The starting design is a nanobody set against a DUF4177 domain-containing protein from Lichenibacterium.

Target sequence: MTYRIVARNSDASTGIAKPTAAEALQAVRQLHGAGYRLTAIIDDDGDAVPVETLEELARREGGASH

Starting nanobody: QVQLVESGGGLVQAGGSLRLSCAVSGRISSVKAVGWFRQAPGKEREFVAGIWWSVGITYVADSAKGRFTISRDNAKNSVYLQMDSLKPEDTALYYCAAGVNFDFFILNDEDDYDYWGQGTQVTVSS

In silico complex, binder last:
């Protein structure tokens, strides 16, 4: 699963791709700390993913079992 | 490979409007973003407007905000630049470009775009 993150500030709009929900969430935090505002998170199907859903997916990745 | 062909340029009076078209063909499924750039004589090429292909989120340069609108027609695999309230300083050769790599892609950075059209001339007379 690849998550695509779109963010913007006054000077630019940028895209970043991450292979896991946990890494995608970390990228969102790093972009926010760098002064960017999140505009979308997109999954492999091209569908928008709310931040709350990404947070849940990241928790599931850390708690994965058989 | 992705091919881009611009059309719709021409001569127009200040205050007028033009719509530029960018027809996208080839491996369209690989396209992540499309941008419009322009280059006036003696100046460096500059970003005008861009669109993220799958979600339709747009970004417009400050010089064009409120006057230019970028849009996409999925059925025609085309991107449009609607230019209203044109000024003589908008005179330039306008290029469309496509990027196929999403990671660390800056929409307004021409170096991140992989495929370019030939350009269409826009001339705005005073």
């Amino acid at each position: 699963m690849t998550y695509r993150i779109v963010a913007r500030n006054s000077d630019a709009s940028t895209g970043i791709a991450k292979p896991t929900a946990a890494e995608a969430l970390q990228a969102v935090r790093q972009l926010h700390g760098a002064g960017y505002r999140l505009t979308a998170i997109i999954d492999d199907d091209g569908d928008a993913v709310p931040v709350e859903t990404l947070e849940e997916l990241a928790r599931r990745e850390g708690g994965a079992s058989h | 490979q992705v091919q881009l062909v611009e059309s719709g340029g021409g001569l127009v009076q200040a205050g007028g409007s033009l719509r530029l078209s960018c027809a996208v063909s080839g491996r369209i499924s690989s396209v992540k973003a499309v941008g419009w750039f322009r280059q006036a004589p003696g100046k460096e090429r500059e970003f005008v407007a861009g669109i993220w292909w799958s979600v339709g989120i747009t970004y417009v340069a400050d010089s064009a905000k409120g006057r230019f609108t970028i849009s996409r027609d999925n059925a025609k695999n085309s991107v449009y630049l609607q230019m209203d309230s044109l000024k003589p300083e908008d005179t330039a050769l306008y290029y469309c470009a496509a990027g196929v790599n999403f990671d660390f892609f800056i929409l307004n950075d021409e170096d991140d775009y992989d495929y370019w059209g030939q350009g269409t001339q826009v001339t705005v007379s005073s």

Residues are numbered sequentially along each chain, not by an antibody scheme. All structures and binding outcomes here are model predictions, and none has been measured.

The binder's CDR3 runs along a target strand, where Phe105 and Leu107 pair their backbones with target Gly15 and Ser13. From CDR2, Trp52 lies across that strand and Tyr59 covers the turn before it. Binder Lys32 and Lys65 sit near target Arg4 and Arg8, respectively. Each round mutates the best design so far, called the template.

Round 1 is F104L/L107I, and from what the model says, it likely has little effect on binding. Leu104 rests on target Ile16 as phenylalanine did and adds a backbone hydrogen bond with Gly15. Ile107 keeps its contacts with target Ser13, while binder Tyr59 loses a bond to the Ser10 backbone. Both sites seem to accept these hydrophobic replacements, and the template stays.

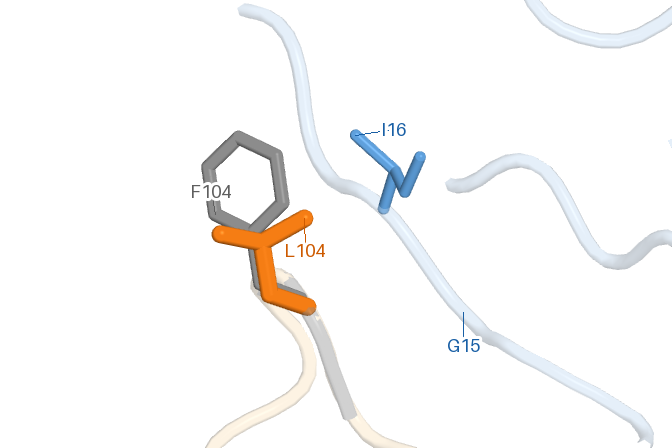
F104L beside target Gly15 and Ile16, with the old side chain gray, the new one orange and target residues blue. In every panel, a dashed line is a polar contact in that particular model; the text goes by what most predictions agree on, which may be fewer bonds.

In round 2, given Y59N, predicted binding drops. Tyrosine lay against target Arg8 and Asp11 through Ser13, hydrogen bonding to the turn's backbone. With asparagine the model finds no reliable pose, perhaps because a short amide cannot cover the same surface. Tyr59 stays.

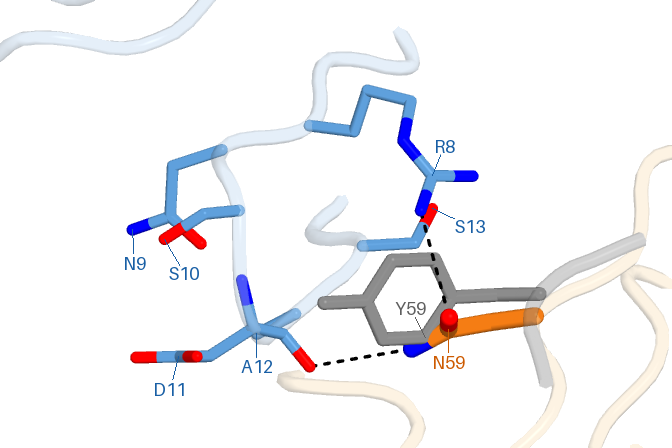
Y59N with target Arg8 through Ser13.

If the template is edited by F102I, as in round 3, it is expected to bind less strongly. The ring touched target Arg4, Gly15 and Ile16, and the variant cannot be placed confidently. Isoleucine branches close to the backbone, which may fit poorly here, and it is not kept.

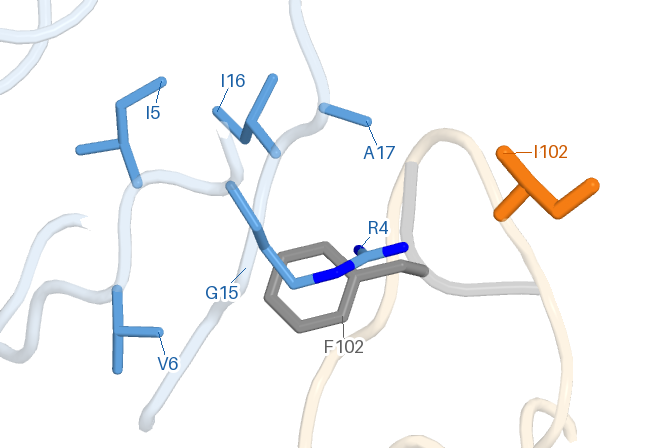
F102I with target Arg4 through Val6 and Gly15 through Ala17.

Round 4 models W52S/F105H, which appears to impair binding severely. Trp52 covered target Val6, Ser13, Thr14 and Gly15 and hydrogen bonded to Ser13, while Phe105 bonded through its backbone to Thr14 and Gly15. No dependable pose remains. Serine cannot fill a tryptophan's space, but the histidine may also contribute. Both are discarded.

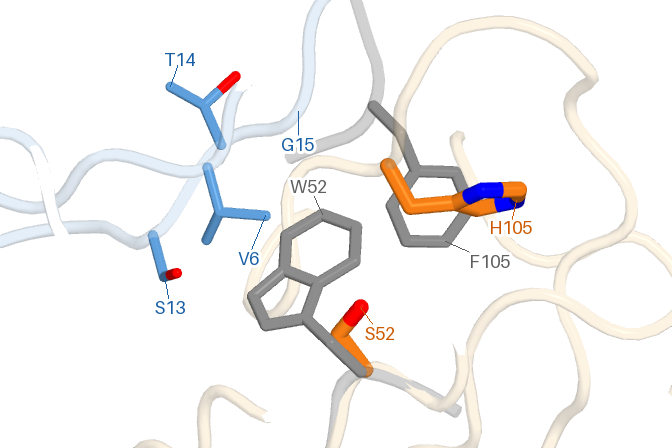
W52S/F105H laid onto the earlier design's pose, with target Val6 and Ser13 through Gly15.

The model says that Y59I, in round 5, likely diminishes binding. The pose again becomes uncertain, so Tyr59 stays. Since both a polar and an aliphatic replacement fall short, the target's turn may favor a flat ring.

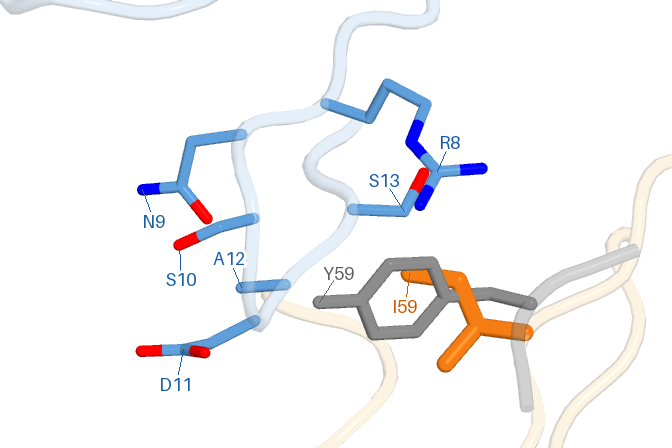
Y59I with target Arg8 through Ser13.

With I106P in round 6, predicted binding falls sharply, and the mutation is dropped. Ile106 only grazed target Ala12 through Thr14, yet the variant has no trustworthy pose. Proline lacks an amide hydrogen and restricts the backbone, so it plausibly distorts the strand pairing made by its neighbors on either side.

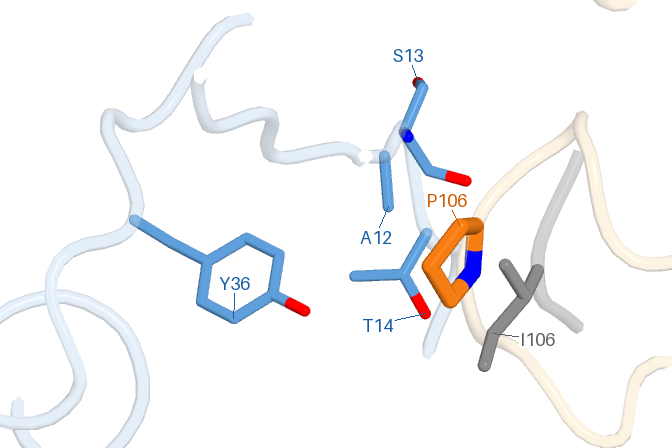
I106P laid onto the earlier design's pose, with target Ala12 through Thr14 and Tyr36.

Edited by I57V/F102Q in round 7, the binder is expected to bind more strongly. Val57 only brushes target Thr39, where isoleucine packed, and Ala40. Gln102 gives up the ring's packing and hydrogen bonds through its backbone to target Arg4. Elsewhere, binder Ser54 gains packing and a hydrogen bond at target Gly46, Val55 reaches Ala48, and Lys32 no longer crowds the like-charged Arg4. This suggests a small resettling of the interface, though neither mutation can be credited alone. Both enter the template.

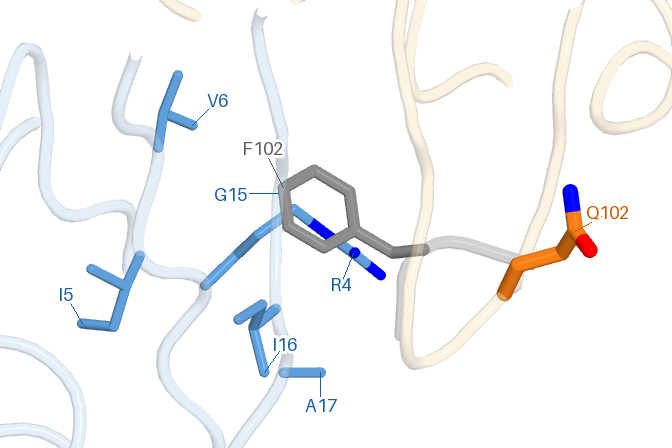
F102Q with target Arg4 through Val6 and Gly15 through Ala17.

Round 8 models Y59F, and it appears to enhance binding. Removing the hydroxyl costs the hydrogen bonds to the backbone of target Ser10 and Ala12, but the ring stays on Arg8, Ala12 and Ser13 and now packs against Asp11 too. Together with the asparagine and isoleucine results, this suggests that the ring is what matters. A partly buried hydroxyl may not repay the cost of shedding its water. Phe59 is carried forward.

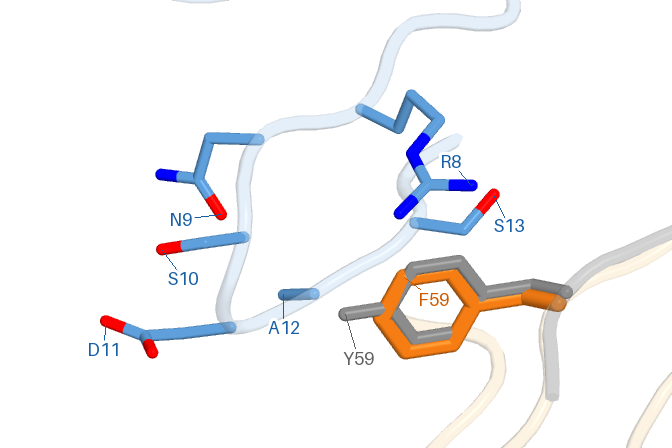
Y59F with target Arg8 through Ser13.

According to the model, K32Q in round 9 likely enhances binding. Lysine made only glancing contact with target Arg4, whereas glutamine hydrogen bonds to it. A neutral amide can accept a bond from arginine without charge repulsion, which probably explains the gain. Binder Asp103 also settles against target Ala17, and Gln32 joins the template.

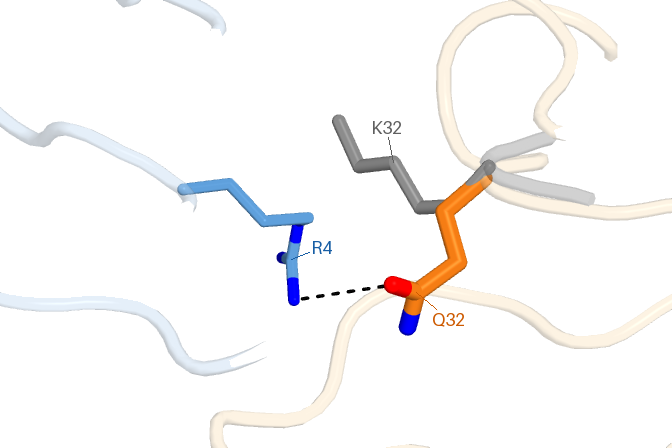
K32Q with target Arg4.

Given S54T/N101F in round 10, predicted binding stays about level. Threonine retains serine's hydroxyl, its bond to the target Gly46 backbone and its packing there. Phe101, like the asparagine, scarcely reaches target Arg4. With essentially the same contacts, the template stands.

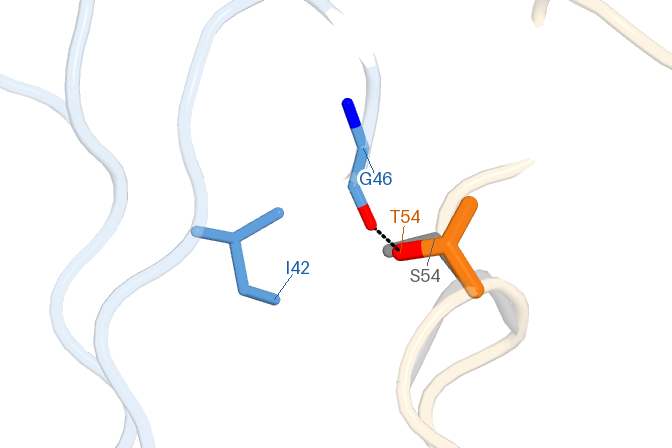
S54T with target Ile42 and Gly46.

With D112N in round 11, the binder is expected to bind about as strongly as before. Neither side chain makes lasting contact with the target, so this charge seems to matter little. Asp112 remains.

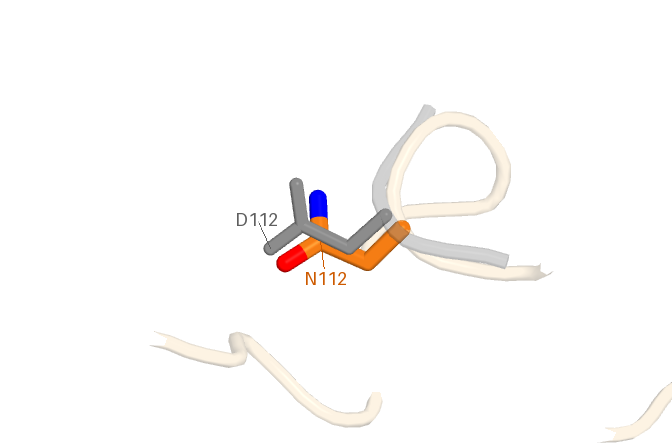
D112N, with no target residue close enough to draw.

Round 12 models L107I/N108L, which appears to impair binding greatly. Ile107 preserves the contacts with target Ser13. Leu108 still touches Ala12 but cannot make asparagine's hydrogen bonds to the backbone of Asp11 and Ser13. Those lost bonds are the likelier cause, since L107I was tolerated in round 1, although N108L is not tested alone. Neither is kept.

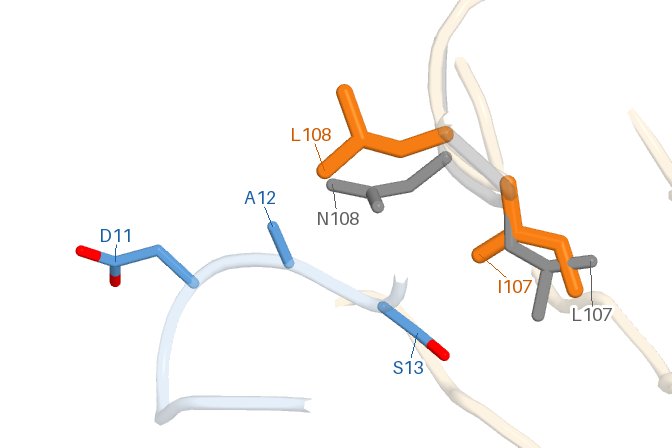
L107I/N108L with target Asp11 through Ser13.

From what the model says, L107Y in round 13 likely diminishes binding a great deal. Leucine packed on target Ser13 while pairing with its backbone, and tyrosine leaves no convincing pose. The larger ring may be too bulky for that close approach, so Leu107 stays.

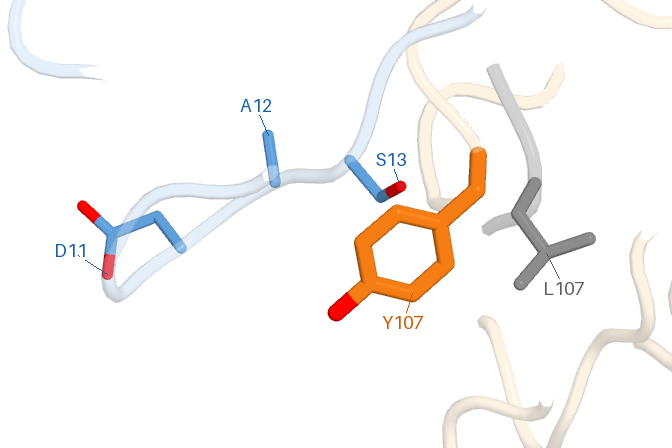
L107Y with target Asp11 through Ser13.

In round 14, given F104Y, predicted binding holds roughly steady. Tyrosine lies on target Ile16 just as phenylalanine does, and its hydroxyl finds no new partner. The template keeps Phe104.

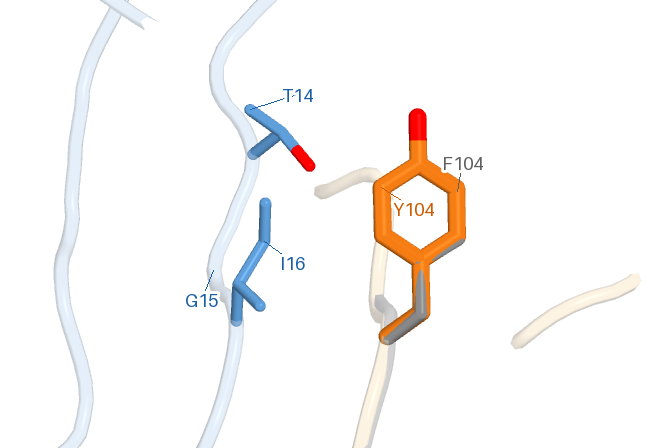
F104Y with target Thr14 through Ile16.

If edited by F104N/F105Y, as in round 15, the binder is expected to bind far less strongly. Asn104 merely skims target Gly15 and Ile16, while Tyr105 retains the backbone bonds to Thr14 and Gly15. Losing the cover over Ile16 is a plausible cause, since leucine and tyrosine both supplied it and were tolerated. An effect of Tyr105 cannot be excluded, and both mutations are dropped.

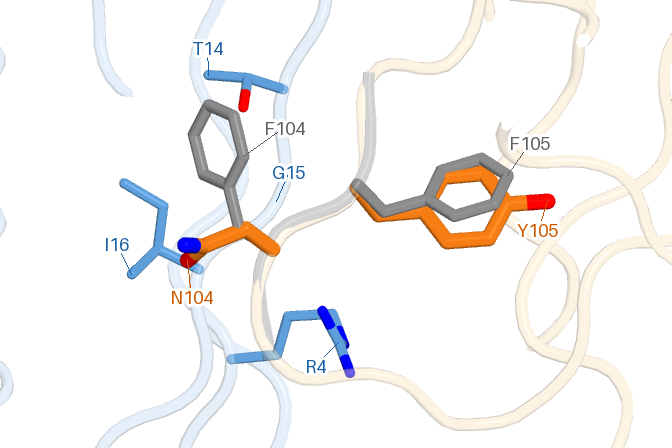
F104N/F105Y with target Arg4 and Thr14 through Ile16.

Round 16 models S54D/L107M, and it appears to impair binding. Asp54 still touches target Gly46 but loses the bond to its backbone. Aspartate has no hydroxyl to donate that bond, and it brings negative charge to an aspartate-rich target loop. Met107 keeps the Ser13 contacts. Elsewhere, binder Gln32 gains packing on target Arg4, and Asp103 loses its packing on Ala17. The two mutations cannot be separated, and neither is adopted.

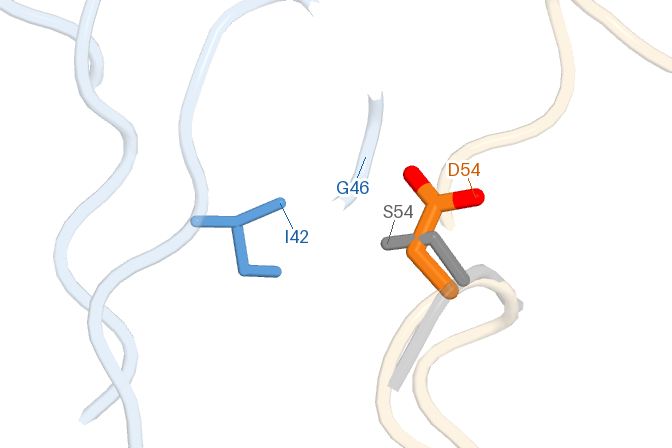
S54D with target Ile42 and Gly46.

The best design is therefore the round 9 template, carrying K32Q/I57V/Y59F/F102Q. It has a confidently modeled interface and is predicted to bind far better than the start.

Final nanobody: QVQLVESGGGLVQAGGSLRLSCAVSGRISSVQAVGWFRQAPGKEREFVAGIWWSVGVTFVADSAKGRFTISRDNAKNSVYLQMDSLKPEDTALYYCAAGVNQDFFILNDEDDYDYWGQGTQVTVSS

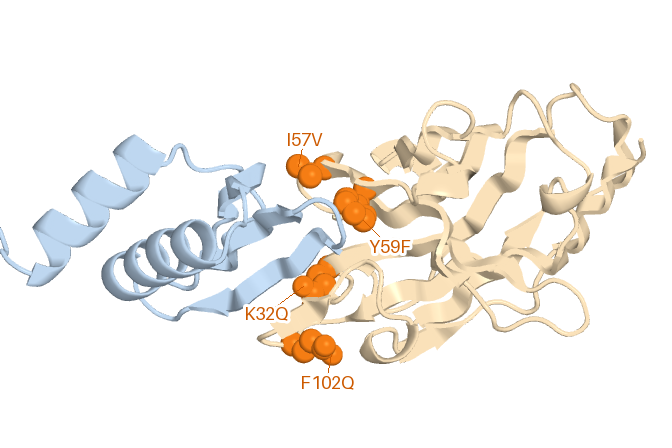
The whole final complex, with the target pale blue, the binder pale orange and side chains that differ from the start as orange spheres.

Against this target, the predictions favor a CDR3 that pairs with the exposed strand, using the backbones of binder residues 103, 105 and 107 against target Ala17, Gly15 and Ser13. Around that pairing, they favor a sizable hydrophobic or aromatic side chain at binder position 104 over target Ile16, leucine or isoleucine at 107, and asparagine at 108 to bond with the target backbone. In CDR2, they favor keeping Trp52 across the strand, an aromatic ring at 59 on the turn, preferably phenylalanine, and a small hydroxyl side chain at 54 beside target Gly46. Near target Arg4, they favor glutamine at binder position 32, and at 102 as tested alongside Val57.

The predictions argue against proline at binder position 106, tyrosine at 107, isoleucine at 102, lysine at 32, and asparagine or isoleucine at 59. On the less direct evidence of paired mutations, they also discourage small polar residues at 52 or 104, leucine at 108 and an acid at 54.